User: The target is a Bacteroidota protein of the glyoxalase/bleomycin resistance protein/dioxygenase superfamily, possibly a single domain of it.

Target sequence: MTINHLNLVVPDVSKAATFFETYFNFHCDIVKGDNQIAVLTNKEKFSLVIMGSKTGDINYPAAFHTGFILDSPEAVDALHKKLADGNISVPEVPKKIRNSYGFYFYFDNLFIEVGHYLN

Starting nanobody: QWQLVESGGGLVQAGGSLRLSCTASGFTDNFLRMGWYRQTAGNEREWVAFINSGGFKTYADSVKGRFTISRDNAKNTVYLQMNSLKPEDTAVYYCATSLFDPYPGEDYWGQGTPVTVSS

Modelled complex:
């Protein structure tokens, strides 16, 4: 078995759902609770749930992140350009980091890795 | 090499305000996030607030509503506005940053600026 479901808590559910649909090939299937929960899926049938926090607690540990490992360095470069062209803050250009080629950035409270494994 | 220099600490009466500054130098790239920690004698450093490269701000529960973090990109400076100060806020305040990924243990730290809140 593999991890195929993730629940992320965010400040703005609609904004985050649109973000994952635009850049990461998800489709938003369901929005519930007056925009408090969005259920997204991709072609691999990975289930991504985006939800708000009623307490306002949206802090993750500093090292916590989600990663998208792409098929090639060229795919990494293309996604970086797409994010930058869409005015997403991507402060680092893609580069070799240990055994991968990629970059890290924030979308709201979410720390996100985009990379390609070089092995 | 990265350097972080804190300033703005001092002695203030309870209910008062202080503004801390952290200026970054020696950087060639934008940083992913900057934060403030504080430390009292004999205790571990306690996280206070982050601002990330996208401008998203997070706070420890103990300072929410009283402290505000902000960033001036033109000056490479991050501020911590501390209002409604309490004696419990007495600590040495440290600025810290992470540059481009979560893995290496090279957090860059400033020298610290002491804050004393008298009753």
């Amino acid at each position: 078995m593999t991890i195929n479901h993730l629940n992320l808590v965010v400040p703005d559910v609609s904004k985050a759902a649109t973000f994952f649909e635009t850049y990461f090939n998800f489709h938003c299937d369901i929005v519930k609770g007056d925009n408090q929960i969005a259920v997204l899926t991709n072609k691999e049938k990975f289930s991504l749930v985006i939800m708000g926090s009623k307490t306002g607690d949206i802090n993750y540990p500093a090292a916590f992140h989600t990663g998208f490992i792409l098929d090639s360095p060229e795919a990494v470069d293309a996604l970086h350009k797409k994010l930058a062209d869409g005015n997403i803050s991507v402060p680092e250009v893609p580069k070799k980091i240990r055994n991968s080629y990629g970059f890290y950035f924030y979308f709201d409270n979410l720390f996100i890795e985009v990379g390609h494994y070089l092995n | 090499q990265w350097q972080l220099v804190e300033s703005g600490g001092g002695l203030v009466q309870a209910g008062g305000s202080l503004r801390l500054s952290c200026t970054a130098s020696g950087f060639t790239d934008n940083f992913l996030r900057m934060g403030w920690y504080r430390q009292t004698a004999g205790n571990e450093r306690e996280w206070v607030a982050f601002i990330n490269s996208g401008g998203f701000k997070t706070y420890a529960d103990s300072v929410k509503g009283r402290f505000t973090i902000s960033r001036d990109n033109a000056k490479n400076t991050v501020y911590l506005q501390m209002n409604s100060l309490k004696p419990e806020d007495t600590a040495v305040y440290y600025c810290a940053t992470s540059l481009f990924d979560p893995y290496p243990g090279e957090d860059y730290w400033g020298q610290g600026t002491p804050v004393t809140v008298s009753s």

What is the site like?

Model: It combines aromatic strand residues, including target Y104, Y106 and F111, with loops bearing polar and charged residues such as N59, E92, R98 and D108. Numbering runs sequentially along each chain, without an antibody scheme. All structures and binding effects here are inferred by computation rather than observed.

User: The template is the best design so far, initially the starting nanobody. Does R33L/S53T give the target a stronger partner?

Model: No, a weaker one is predicted. In the template, CDR1 residue R33 rests against target A62 and Y106, while CDR2 residue S53 touches target P91 and hydrogen-bonds through its backbone to S89. The variant cannot be placed reliably, and this trial does not separate the mutations.

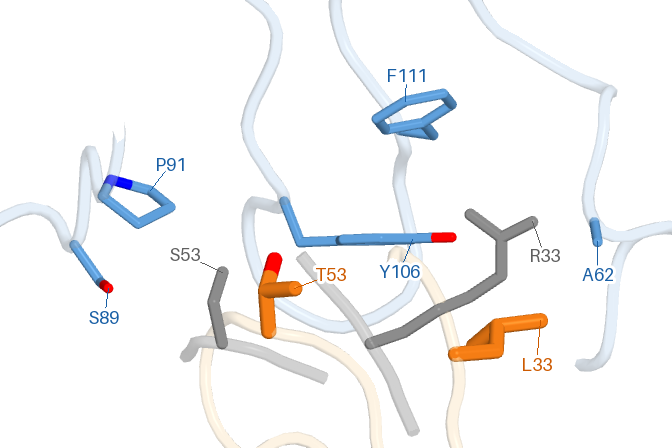
R33L/S53T near target A62, S89, P91 and Y106, with old side chains in gray, new ones in orange and target residues in blue. Throughout, dashed lines are the polar contacts of just the one model drawn; the text counts only contacts that most of the models share.

User: What's the verdict on Y59N?

Model: Neutral: predicted binding is about the same, so the template stays. Neither side chain at this CDR2 position keeps steady contact with the target, which probably explains the indifference.

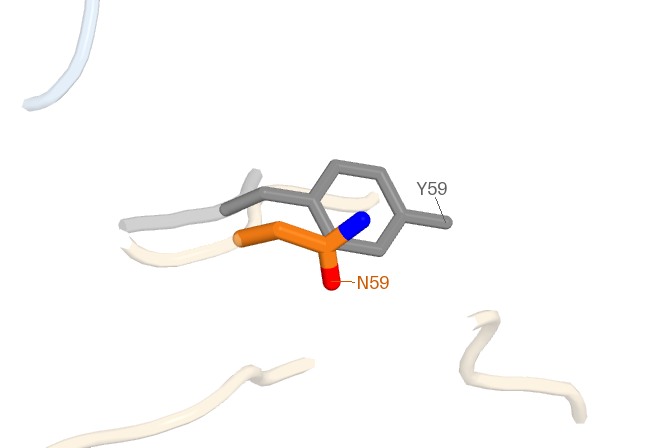
Y59N, with no target residue near enough to draw.

User: Does F56I reduce the binder's hold on the target?

Model: Yes, the modelled hold is reduced. In CDR2, F56 lies against target P11, I58, D108 and N109. The variant's position is uncertain, but isoleucine is also hydrophobic, so this loop patch may need the breadth of a flat ring.

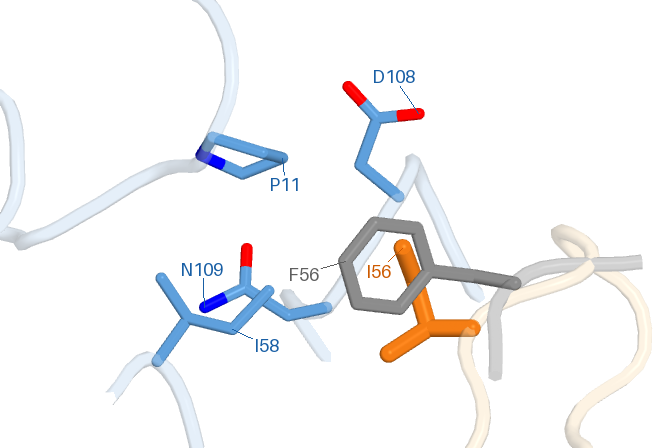
F56I beside target P11, I58, D108 and N109.

User: Predict the consequence of R33Y for target engagement.

Model: Probably weaker engagement. No dependable arrangement emerges to show what replaces arginine's contacts with target A62 and Y106. A rigid, neutral ring may be a poor substitute for a long, flexible, positive side chain.

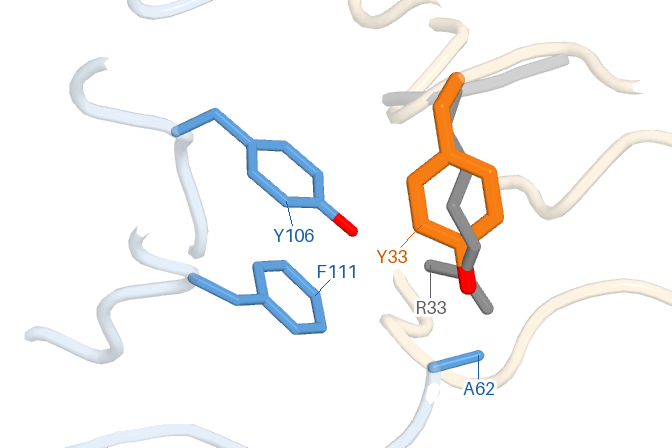
R33Y overlaid on the template's pose, near target A62, Y106 and F111.

User: Does P102M make a stronger partner than the template?

Model: No, an equivalent one is predicted, so proline stays. This CDR3 residue contacts target A63, Y104 and F111, whereas methionine only grazes R98. Binder D101 loses its salt bridge to target R98, and binder Y103 leaves target H65. However, binder D29 also escapes the like charge of target E92, which might offset those losses.

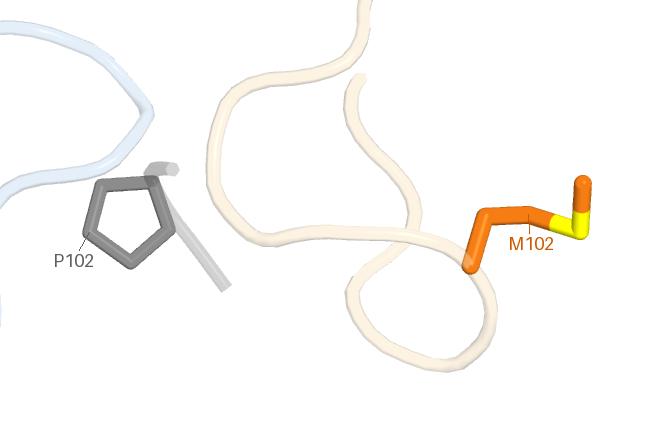
P102M, with the old binder overlaid on the new pose and no target residue near enough to draw.

User: What's the verdict on N52D/Y103R?

Model: Unfavourable, with weaker predicted binding. Binder N52 sits against target Y106 and hydrogen-bonds to the D108 backbone, while binder Y103 meets target H65 and R98. The variant has no trustworthy pose. Repulsion is plausible at either position, since aspartate would lie near D108 and arginine near R98.

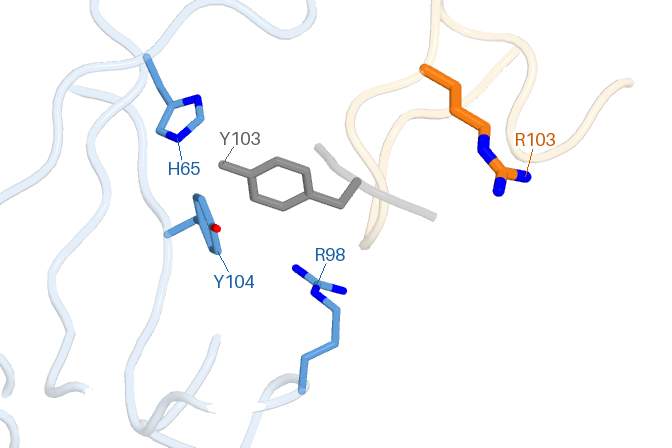
Y103R overlaid on the template's pose, near target H65, R98 and Y104.

User: Does R33I/F100R loosen the hold?

Model: Yes, a looser hold is expected. The mutations replace the arginine beside target A62 and Y106 and the CDR3 ring beside target E92 and K95, and the new contacts are unresolved. Losing R33 again accompanies a setback, though F100R could contribute.

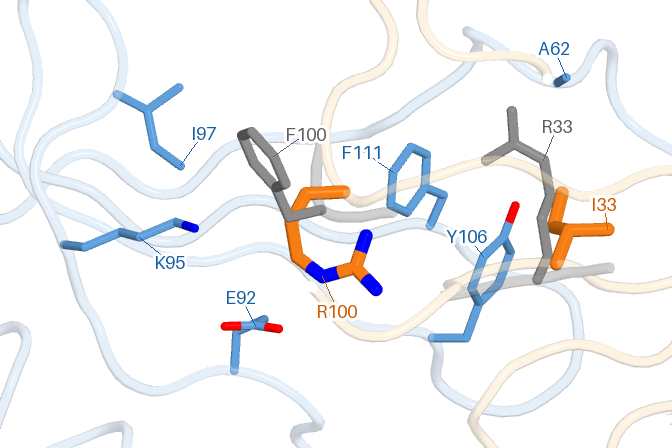
R33I/F100R near target A62, E92, K95 and Y106.

User: Predict what T58N/D101Y does to engagement.

Model: It probably weakens it. Binder T58 touches target N59, and binder D101 contacts target I97 and Y104 while pairing with the charge of R98. Tyrosine adds bulk and cannot form that salt bridge, but without a reliable pose or separate trials, neither mutation can take the blame.

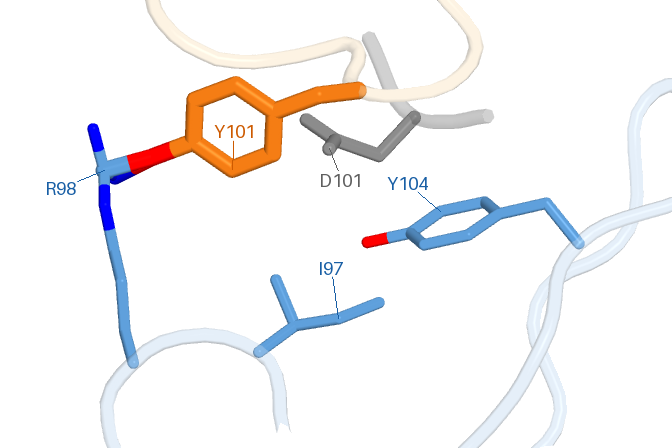
D101Y beside target I97, R98 and Y104.

User: Does the target get a stronger partner from D29E/N30G?

Model: No, the computed binding is comparable, and the template is unchanged. Binder D29 sits close to the similarly negative target E92, whereas E29 makes no lasting contact. Binder N30 brushes target P91 and E92, and glycine brushes only P91. Any relief from repulsion may be balanced by lost packing, including that of binder Y103 against target H65.

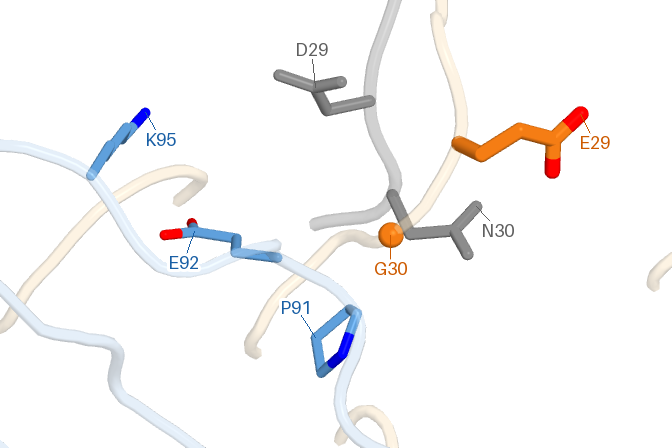
D29E/N30G near target P91, E92 and K95.

User: What's the verdict on L32F/Y103P?

Model: Favourable: predicted binding improves, and this becomes the template. In CDR1, L32 contacts target P91, Y104 and F111, and phenylalanine keeps the aromatic partners, which may suit a ring better. In CDR3, proline gives up tyrosine's packing against target H65 and R98, only skimming the latter.

Nearby, binder P102 gains a backbone hydrogen bond to target R98 and leaves F111, while binder D101 loses its salt bridge. This trial alone cannot divide the credit.

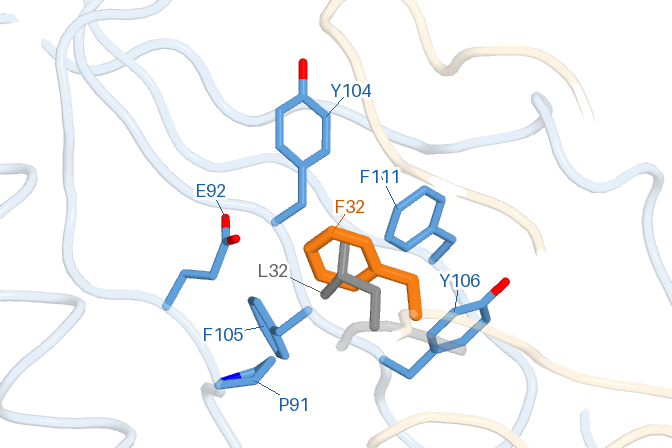
L32F among target P91, Y104, Y106 and F111.

User: Does P102S reduce this template's hold?

Model: No, the modelled hold becomes firmer, and serine is carried forward. Here binder P102 touches target I97 and hydrogen-bonds through its backbone to R98, whereas serine scarcely reaches R98. The contacts do not explain the gain.

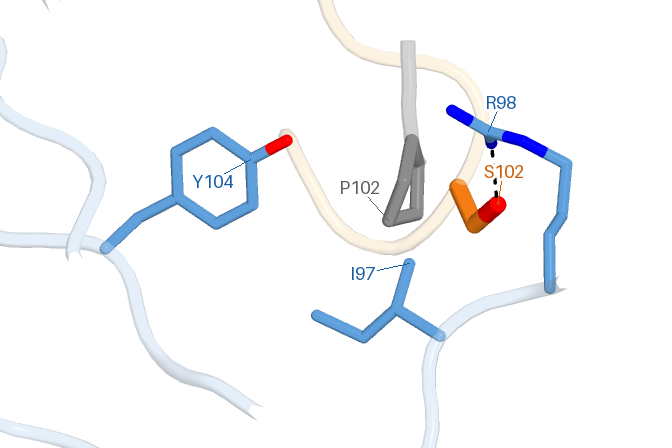
P102S near target I97, R98 and Y104.

User: Predict the consequence of N30W/F56N.

Model: Probably much weaker engagement. Binder N30 only brushes target P91 and E92, but F56 covers the patch formed by target P11, I58, D108 and N109. The variant cannot be positioned with confidence. Losing the ring is a plausible cause, consistent with F56I, although the bulky tryptophan may also interfere.

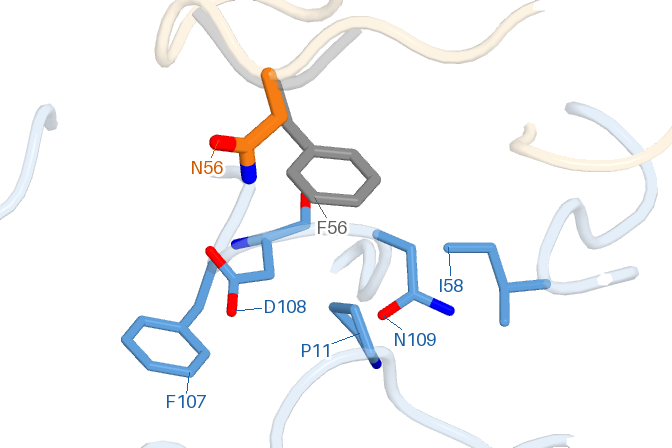
F56N overlaid on the template's pose, near target P11, I58, D108 and N109.

User: Does T58I/S102W give the target a stronger partner?

Model: No, a far weaker one is predicted. Binder T58 contacts target I58 and N59 and hydrogen-bonds to N59. Isoleucine, lacking the hydroxyl, keeps only the packing against N59. Tryptophan gains contact with target R98 and Y104, including a backbone hydrogen bond to R98, and binder R33 gains a hydrogen bond to target N59. The lost hydroxyl or the extra bulk in CDR3 may outweigh these additions.

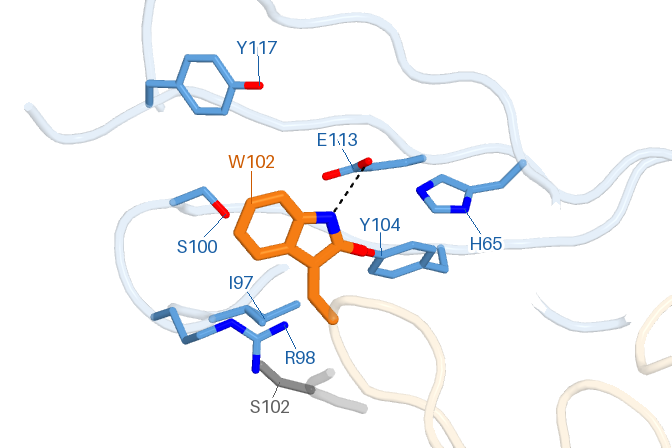
S102W near target H65, I97, R98 and Y104.

User: What's the verdict on F32L?

Model: Strongly unfavourable, with much weaker predicted binding. Binder F32 spans target Y104, Y106 and F111, while leucine reaches only F111. Binder F100 picks up Y104, apparently without compensating. This reversal isolates position 32 and suggests that, in this template, a broad ring fits the aromatic strand surface much better.

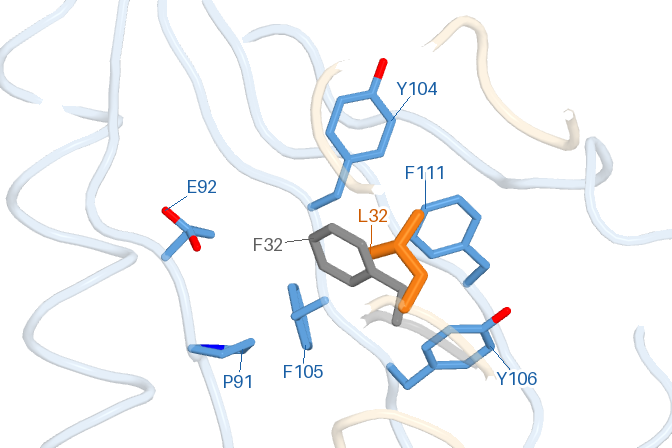
F32L among target P91, Y104, Y106 and F111.

User: Does T58S/F100L reduce the hold?

Model: Yes, the expected hold drops sharply, and the variant's placement is unclear. Serine keeps a hydroxyl but lacks threonine's methyl group, which may help it sit against target I58 and N59. Binder F100 has no steady target contact in this template, though it might support the shape of CDR3. The contacts leave the cause open.

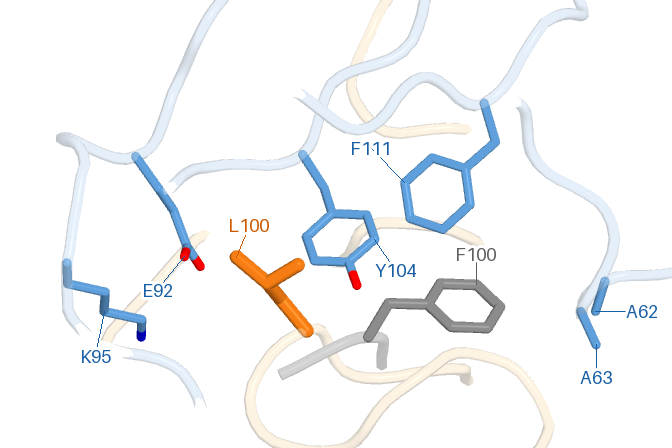
F100L near target A62, A63, Y104 and F111.

User: Predict the consequence of G54A/G105A for engagement.

Model: Probably stronger engagement, and both mutations join the template. In CDR2, G54 only skims target S89 and Y106, whereas alanine settles against Y106. In CDR3, position 105 grazes target A63 either way. Binder W47 loses contact with target N59, and binder P104 with target Y104. The added packing may help, as may alanine's more restricted backbone, but neither mutation is tested alone.

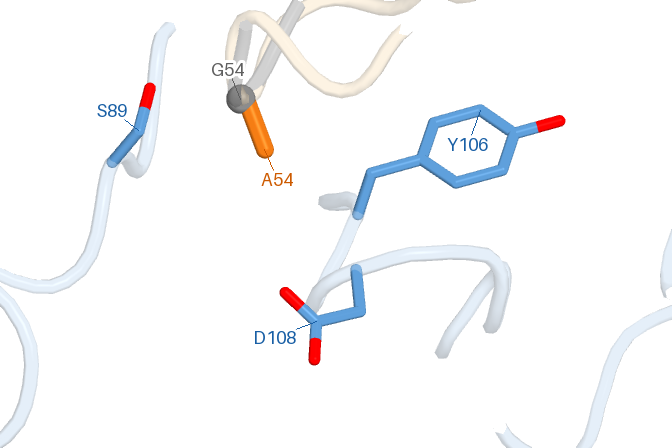
G54A beside target S89, Y106 and D108.

User: Which design ranks highest overall?

Model: The one carrying L32F/G54A/P102S/Y103P/G105A. Its predicted binding is far better than the starting nanobody's, with moderate confidence in the modelled interface.

Final sequence: QWQLVESGGGLVQAGGSLRLSCTASGFTDNFFRMGWYRQTAGNEREWVAFINSAGFKTYADSVKGRFTISRDNAKNTVYLQMNSLKPEDTAVYYCATSLFDSPPAEDYWGQGTPVTVSS

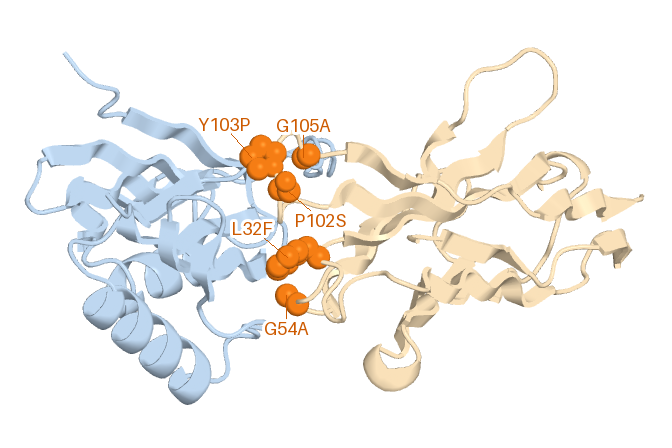
The final complex, with the target in pale blue, the binder in pale orange and side chains that differ from the start as orange spheres.

User: What does this target want from a binder?

Model: The predictions favour aromatic rings at binder positions 32 and 56. F32 lies across target Y104, Y106 and F111, and F56 covers the loop patch around P11 and D108.

Around them, they favour keeping polar side chains that both pack and hydrogen-bond. In the final model, binder R33 bonds to the backbone of target Y60, N52 to that of D108, and T58 to N59. Of these, only R33 is tested alone. Binder N30 and the S53 backbone add bonds to target P91 and S89, respectively, and binder F100 rests on target A62, A63 and F111.

Compact residues are favoured elsewhere: serine at 102 and, on evidence from paired mutations, proline at 103 and alanine at 54 and 105. The predictions argue against removing the rings at 32 or 56, or exchanging R33 for a hydrophobic or aromatic residue. More tentatively, they discourage replacing T58 or F100, putting tryptophan at 102, and placing like charges beside target D108 or R98.